The binder covers a mixed surface on a histidine phosphatase family protein from Pseudomonas. On one side, a helical patch offers greasy side chains bordered by charges. On the other, loops expose backbone groups that can form hydrogen bonds. Every structure here is a computer model, and every binding outcome is a prediction drawn from those models.

The target sequence: MQATRLTLMCHARTAAQKQARFGLDEPLDVAWLEKRAEIGREYRNVRGLLCGPELRTRQTAALLDNEPRLVQALADCDFGRWRGLSVDELLQTEPQQLQAWRDDPDAAPHGGESVSHLCRRVGDWLASLENTPGHWLAVTHPFVIRAALINVLGCPAAMVNRIDIEPLSVIDLRFNHVWRLRAQGPAREVLE

The starting binder, two helices joined by a loop: MKLSKKQEKLLKKVRKEYKKAFKKLFKENSEENGGDDYVSMSEAIDLALFFKKIEKYIKRKDKK

Structure prediction before any mutation:
């Protein structure tokens, strides 16, 4: 019996992602979502469904058959005064702060949460699940998933900049003594 | 420090090229062009900071 299996799912697309904006509490892009096949069919039998507190994660979780529980540790990185601003706007008004944030995972020029603090918060949450048996599905944000991978792989926090997480993608993590990233095998139907 | 007319012209051109590249990044990844309608914030930030580095290079007073 496996102690804990955790699947992290990125929320579905929002308009902010298409505009390269730091997120606001906005709804999912319904037109984008309507072009997608039904999601989450393989997760109907999970022990529990968790999601971040934001509208985009709540709406994504609502597409699944389970009642979601809100988890504050799954909240997006706190971008402070940068919420709603685009990269282009920041390049014009705060270029040095944008560079500093990119280069230094301890920097929080926006007044919110540094990348290092995010990695610590997510690492603490992963540790809290080590004795929580069963398969859990957590709907969250690209930065939270990136921070989870940093923790699982023991990477320097700056390596978040090398990880891209697409809408509705999933990452499979397992705890048996240590957290491990499990690469997905071929699609089930291929085996037949 | 004052910029030369040559430096000002180059900066204007670089800024124009940045705007084009930024728009192209999102257009090429649109579903209409065979993409997944996804461009990460990291890709957008890398592009922006790359062009900022070019601007800093042009602004160096003994470059030109």
């Amino acid at each position: 019996m496996q102690a804990t299996r955790l699947t992290l799912m990125c929320h579905a697309r929002t308009a902010a992602q298409k505009q390269a904006r730091f997120g606001l509490d906005e709804p999912l892009d319904v037109a984008w979502l309507e072009k997608r096949a039904e999601i989450g069919r393989e997760y109907r039998n999970v022990r529990g469904l968790l999601c971040g507190p934001e509208l985009r994660t709540r709406q994504t979780a609502a597409l699944l058959d389970n009642e979601p529980r809100l988890v504050q540790a799954l909240a997006d990185c706190d971008f402070g005064r940068w919420r709603g601003l685009s990269v282009d706007e920041l390049l014009q008004t705060e270029p040095q702060q944008l560079q500093a944030w990119r280069d230094d995972p301890d920097a929080a020029p926006h007044g919110g949460e540094s990348v290092s603090h995010l990695c610590r918060r997510v690492g603490d949450w992963l540790a809290s699940l080590e004795n929580t048996p069963g398969h859990w599905l957590a709907v969250t944000h690209p930065f939270v998933i990136r921070a989870a991978l940093i923790n699982v792989l023991g990477c320097p926090a700056a390596m978040v900049n090398r990880i891209d997480i697409e809408p509705l993608s999933v990452i499979d993590l397992r705890f048996n003594h240590v957290w491990r990233l499990r690469a997905q095998g071929p699609a089930r139907e291929v085996l037949e | 420090m004052k910029l030369s007319k040559k430096q000002e012209k180059l900066l204007k051109k670089v800024r124009k090229e940045y705007k084009k590249a930024f728009k192209k990044l999102f257009k090429e990844n649109s579903e209409e062009n065979g993409g997944d309608d996804y461009v990460s914030m990291s890709e957008a930030i890398d592009l922006a900071l790359f062009f900022k580095k070019i601007e800093k290079y042009i602004k160096r007073k003994d470059k030109k």

Each step changes the working design, the best so far, and is compared with it.

What does A44M do? The binder's Ala44, in the second helix, only grazes the target's Ala20 and Val87. The variant ranks far lower, and no reliable complex emerges. The gap probably has too little room for methionine.

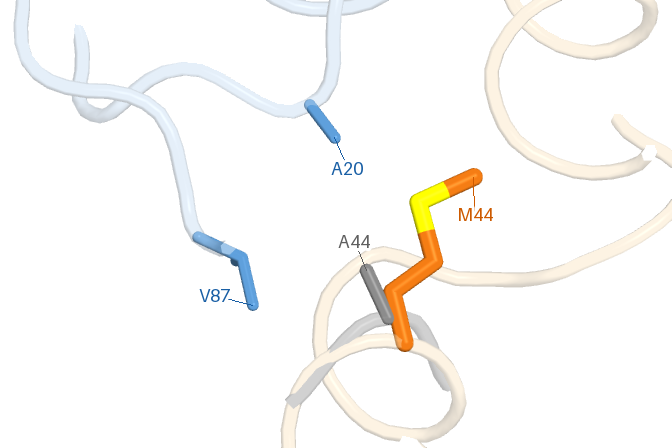
A44M beside the target's Ala20 and Val87, with the old side chain gray, the new one orange and target residues blue. Each close-up shows one of several predicted models, with close polar atoms joined by dashes; the text goes by what most predictions agree on, which may be fewer bonds.

How about M41P/A44R? Alongside that same alanine, the binder's Met41 rests against the target's Ala20, Arg21, Phe22 and Val87. This pair scores far below the working design, with no dependable placement. Proline removes much of the packing surface and arginine may crowd the gap, so either could be responsible.

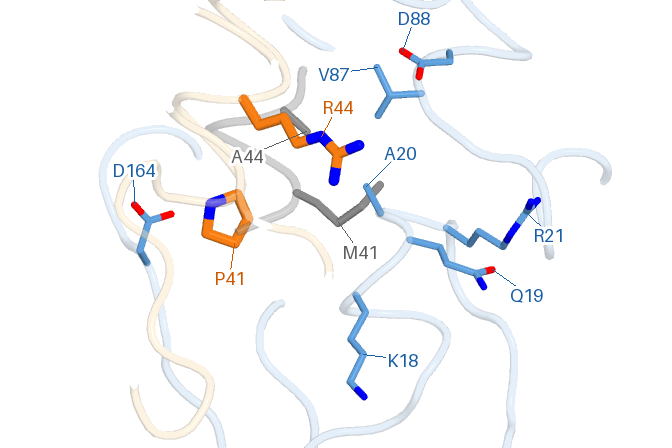
M41P/A44R near the target's Ala20, Arg21, Val87 and Asp88.

What happens with N33H/S42N? The binder's loop residue Asn33 has no lasting contact, while Ser42, in the second helix, hydrogen-bonds to the target's Arg102. The variant ranks higher and becomes the working design. His33 finds no steady partner, but Asn42 bonds to the target's Arg102 and Asp164 and to the backbone of Asn161 and Ile163. An amide both donates and accepts hydrogen bonds, making Asn42 the likelier contributor, though the changes are not separated.

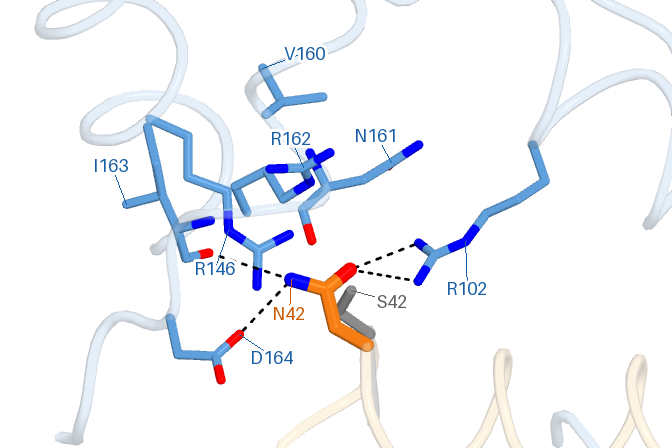
S42N among the target's Arg102, Asn161, Ile163 and Asp164.

Where does K19L lead? The binder's Lys19, in the first helix, formed a salt bridge with the target's Asp88 at the start but has no steady contact now. The change ranks far lower and leaves the binding mode uncertain. The current contacts don't explain this, although positive charge near Asp88 may still matter.

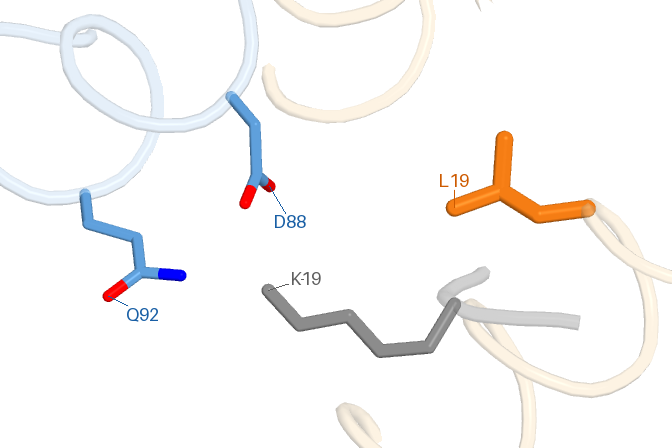
K19L, overlaid on the earlier design's pose, near the target's Asp88 and Gln92.

How does Y38L/M41F fare? The binder's loop residue Tyr38 lies against the target's Glu166 and Pro167, and Met41 covers the patch around the target's Ala20. The pair scores below the working design. Phe41 keeps methionine's partners, whereas Leu38 has no steady contact. Losing the ring at 38 is a plausible cause, but the stiffer Phe41 could contribute.

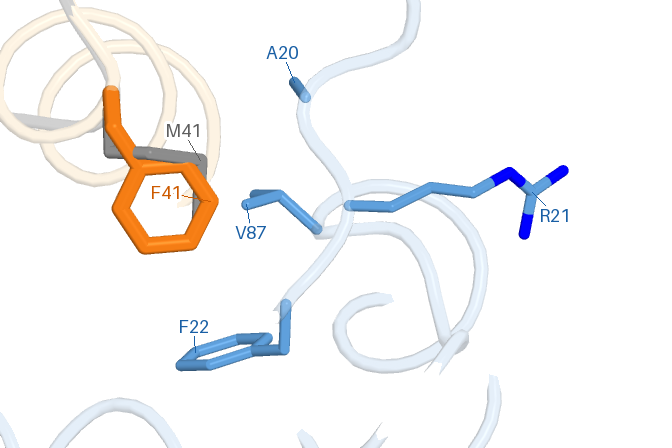
M41F beside the target's Ala20, Arg21, Phe22 and Val87.

What comes of M41V/N42W/A48M? These changes replace the binder's Met41 packing, its Asn42 hydrogen bonds and Ala48's contact with the target's Leu91. Together they rank far lower, without a convincing complex. Tryptophan is unlikely to reproduce the amide's network, but the blame cannot be assigned to one change.

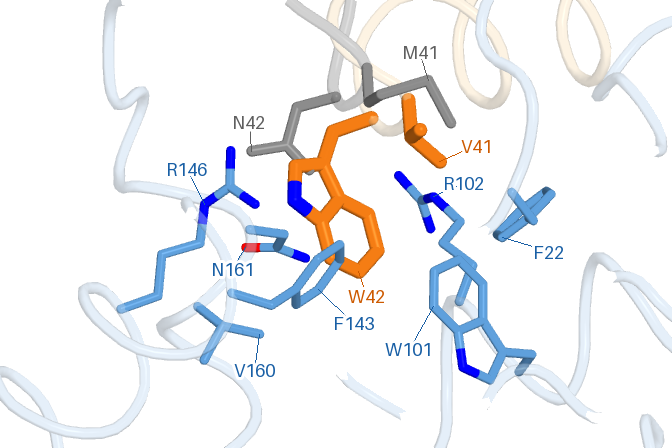
N42W and M41V near the target's Phe22, Arg102, Arg146 and Asn161.

And D37S/M41A? The binder's loop residue Asp37 forms salt bridges with the target's Arg13 and Lys18, and its backbone also bonds to Arg13. Met41 still covers the patch around the target's Ala20. The variant ranks lower. Ser37 keeps only the backbone bond and Ala41 loses steady contact, so lost charge pairing and lost packing may both count.

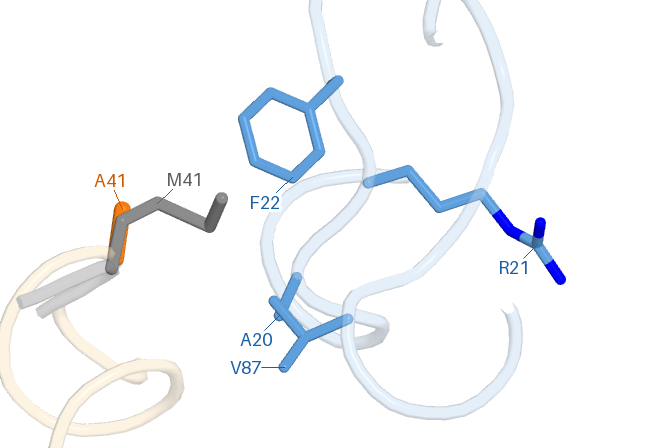
M41A facing the target's Ala20, Arg21, Phe22 and Val87.

What about D37Y/L49Q? Besides the binder's charge-paired Asp37, this replaces Leu49, which sits in the second helix against the target's Leu98, Gln99 and Arg102. It scores far below the working design and finds no trustworthy position. Removing the acid could hurt, as could putting a polar amide against a greasy patch.

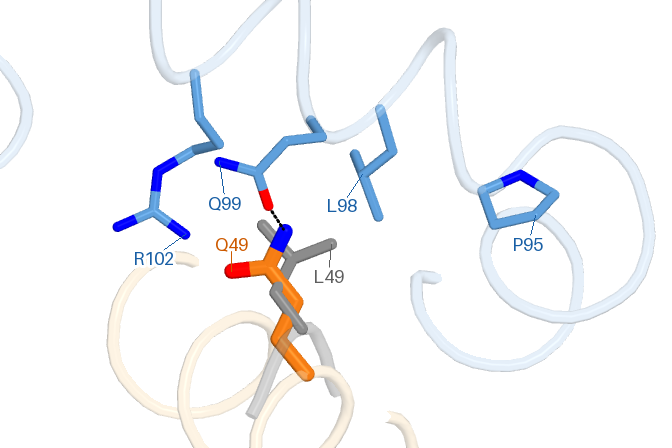
L49Q near the target's Pro95, Leu98, Gln99 and Arg102.

How does D37E/I45V/E55R compare? The binder's Asp37 pairs with the target's Arg13 and Lys18, Ile45 touches the target's Val87, Trp101 and Arg102, and Glu55, later in the second helix, has no steady partner. The trio ranks higher and is carried forward. Glu37 keeps the Lys18 salt bridge and the backbone bond to Arg13, while Val45 still meets Val87 and Arg102. Arg55 now lies against the target's Leu91 and bonds to its backbone. That added reach may help, though no change is tested alone.

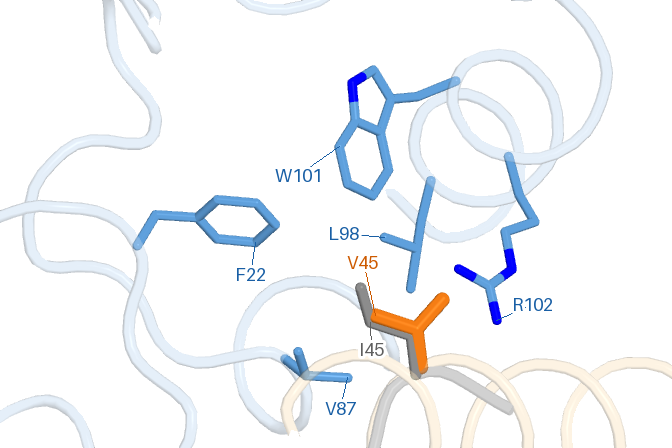
I45V among the target's Val87, Leu98, Trp101 and Arg102.

What does K52N bring? The binder's Lys52, in the second helix, touches the target's Pro95 and Gln96. The ranking is about the same, so the working design stays. Asn52 leans on the target's Leu91 instead, apparently an even trade.

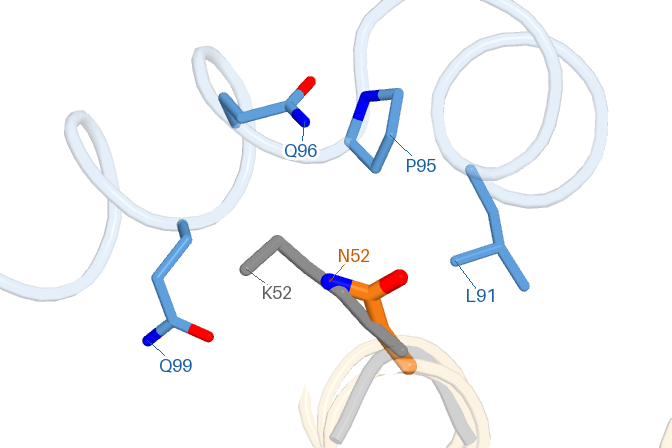
K52N near the target's Leu91, Pro95, Gln96 and Gln99.

What follows from F26L? The binder's Phe26, in the first helix, rests on the target's Lys18. This variant scores far above the working design and replaces it. Leu26 touches the same lysine, so the local contact doesn't explain the gain. Elsewhere, the binder's Arg15 picks up the target's Asp88 and Gln92, and Tyr38 bonds to the backbone of the target's Ile165, while some packing is lost. The smaller side chain may let the binder settle differently.

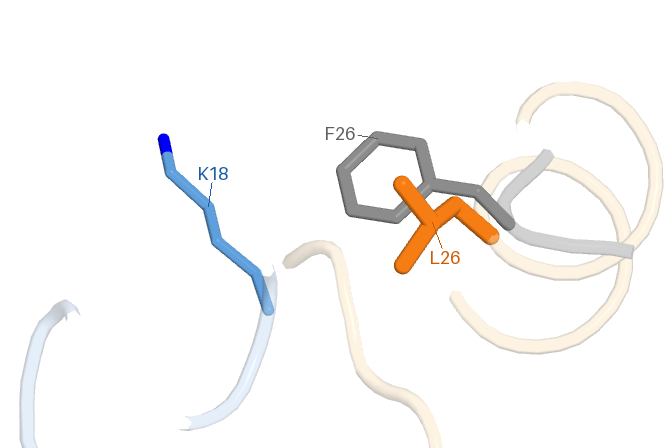
F26L beside the target's Lys18.

How does K19L play out in this setting? The binder's Lys19 now forms a salt bridge with the target's Asp88. The change ranks far lower, again with no reliable complex. Leucine cannot pair with an acid, and both attempts are consistent with a need for positive charge here.

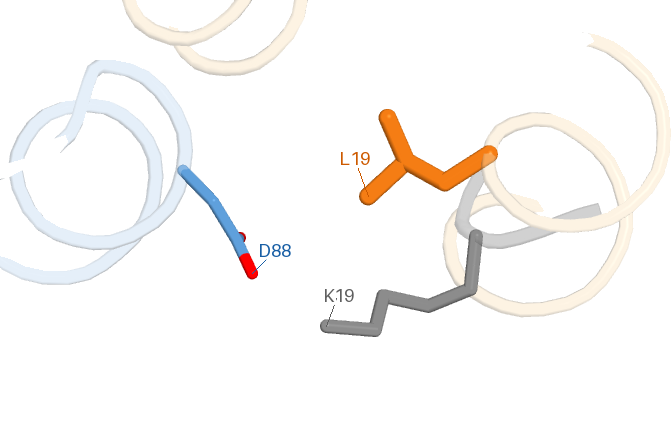
K19L, overlaid on the earlier design's pose, beside the target's Asp88.

What is the effect of F22Q? The binder's Phe22, in the first helix, lies against the target's Ala20. The variant ranks lower. Gln22 hydrogen-bonds to the target's Asp88, but the binder's Arg15 loses its salt bridge there and Leu26 leaves the target's Lys18. The new bond apparently doesn't repay the lost interactions.

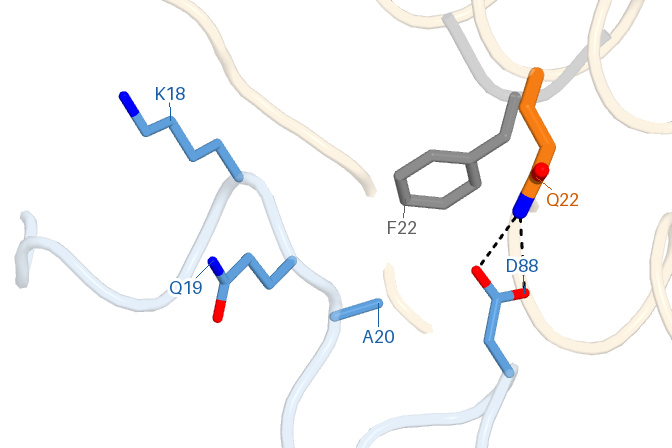
F22Q near the target's Lys18, Gln19, Ala20 and Asp88.

Where does S30A/Y38W/K52E land? The binder's Ser30, in the first helix, has no steady contact. Tyr38 meets the target's Ile165 backbone, Glu166 and Pro167, and Lys52 touches the target's Pro95 and Gln99. The result is roughly level and is not adopted. Trp38 keeps the packing and adds the target's Gln17, but loses the hydrogen bond. Glu52 touches the target's Leu91 and Pro95, while the binder's Arg55 lets go of Leu91. Gains and losses may cancel.

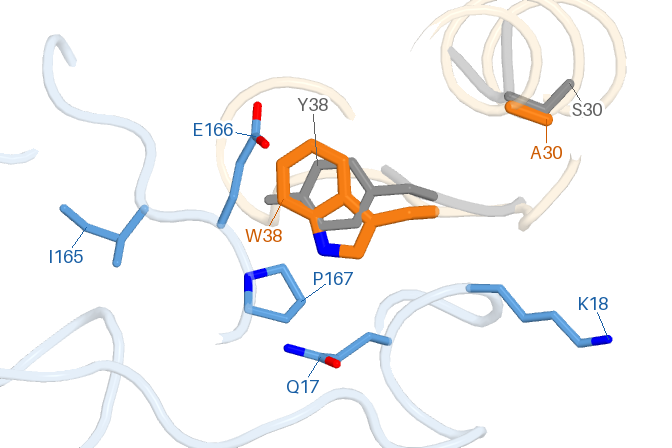
Y38W and S30A near the target's Gln17, Ile165, Glu166 and Pro167.

What does V45Y do? The binder's Val45 nestles against the target's Val87, Leu98 and Arg102. The change scores far below the working design. Tyr45 retains those partners and bonds to the target's Gln99, yet the binder's Lys19 loses the target's Asp88 and Tyr18 loses Leu91. The large ring probably pushes the binder out of its earlier fit.

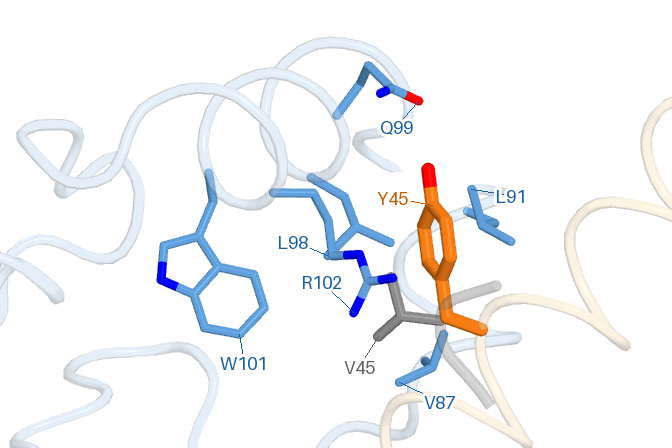
V45Y among the target's Val87, Leu98, Gln99 and Arg102.

How about Y18R? The binder's Tyr18, in the first helix, lies on the target's Asp88 and Leu91. This variant ranks lower. Arg18 keeps Leu91 and forms a salt bridge with Asp88, but the binder's Arg15 and Lys19 both lose theirs. The added positive charge seems to compete for the same acid.

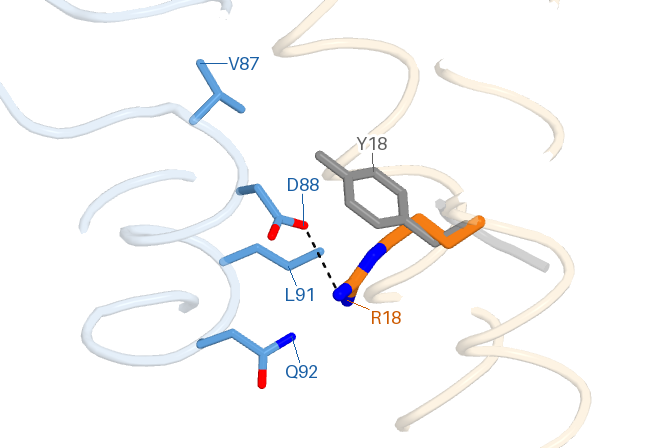
Y18R near the target's Val87, Asp88, Leu91 and Gln92.

What happens with Y38W/I54K/Y57K? The binder's Tyr38 holds the target's Ile165 backbone, Glu166 and Pro167, while Ile54 and Tyr57, in the second helix, have no steady contacts. The ranking barely moves, and the working design stays. Trp38 preserves the packing without the hydrogen bond, and neither lysine engages the target. Either large ring seems acceptable at 38.

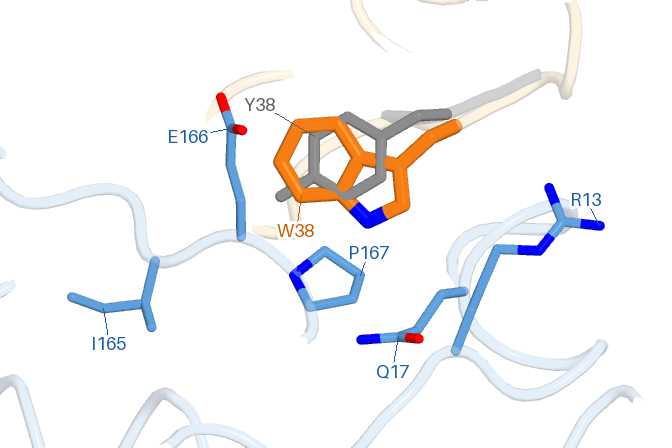
Y38W near the target's Ile165, Glu166 and Pro167.

The best design overall carries F26L/N33H/D37E/S42N/I45V/E55R. It ranks far higher than the start, with a confidently predicted interface.

Its sequence: MKLSKKQEKLLKKVRKEYKKAFKKLLKENSEEHGGDEYVSMNEAVDLALFFKKIRKYIKRKDKK

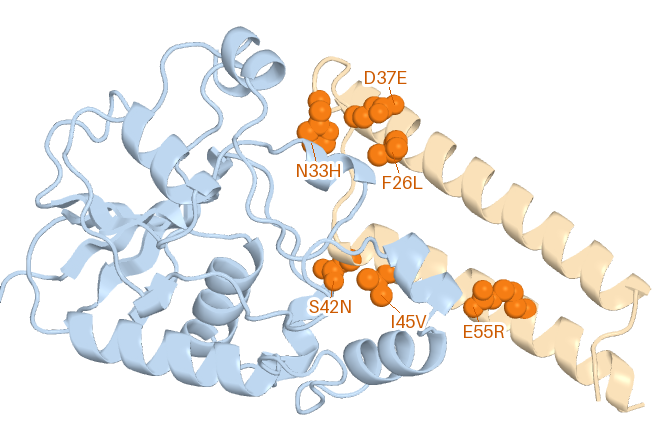
The final complex, with the target pale blue, the binder pale orange and side chains that differ from the start as orange spheres.

So what does this target want? In the binder's first helix, the predictions favor positive residues at 15 and 19 facing the target's Asp88, rings at 18 and 22, and leucine over phenylalanine at 26. In the loop, they lean toward an acid at 37 near the target's Arg13 and Lys18, and a large aromatic at 38 against Glu166 and Pro167.

Along the second helix, the favored designs keep methionine at 41, an amide at 42 for the target's polar loop, and compact nonpolar residues at 44, 45 and 48 against the target's Val87, Leu91 and Leu98. They also carry leucine at 49 and arginine at 55, while 52 looks tolerant. Much of the evidence for the loop and second helix comes from grouped changes, so it is less certain. The clearest things the predictions argue against are bulk at 44 or 45, leucine in place of the charge at 19, and new polar contacts that displace existing ones.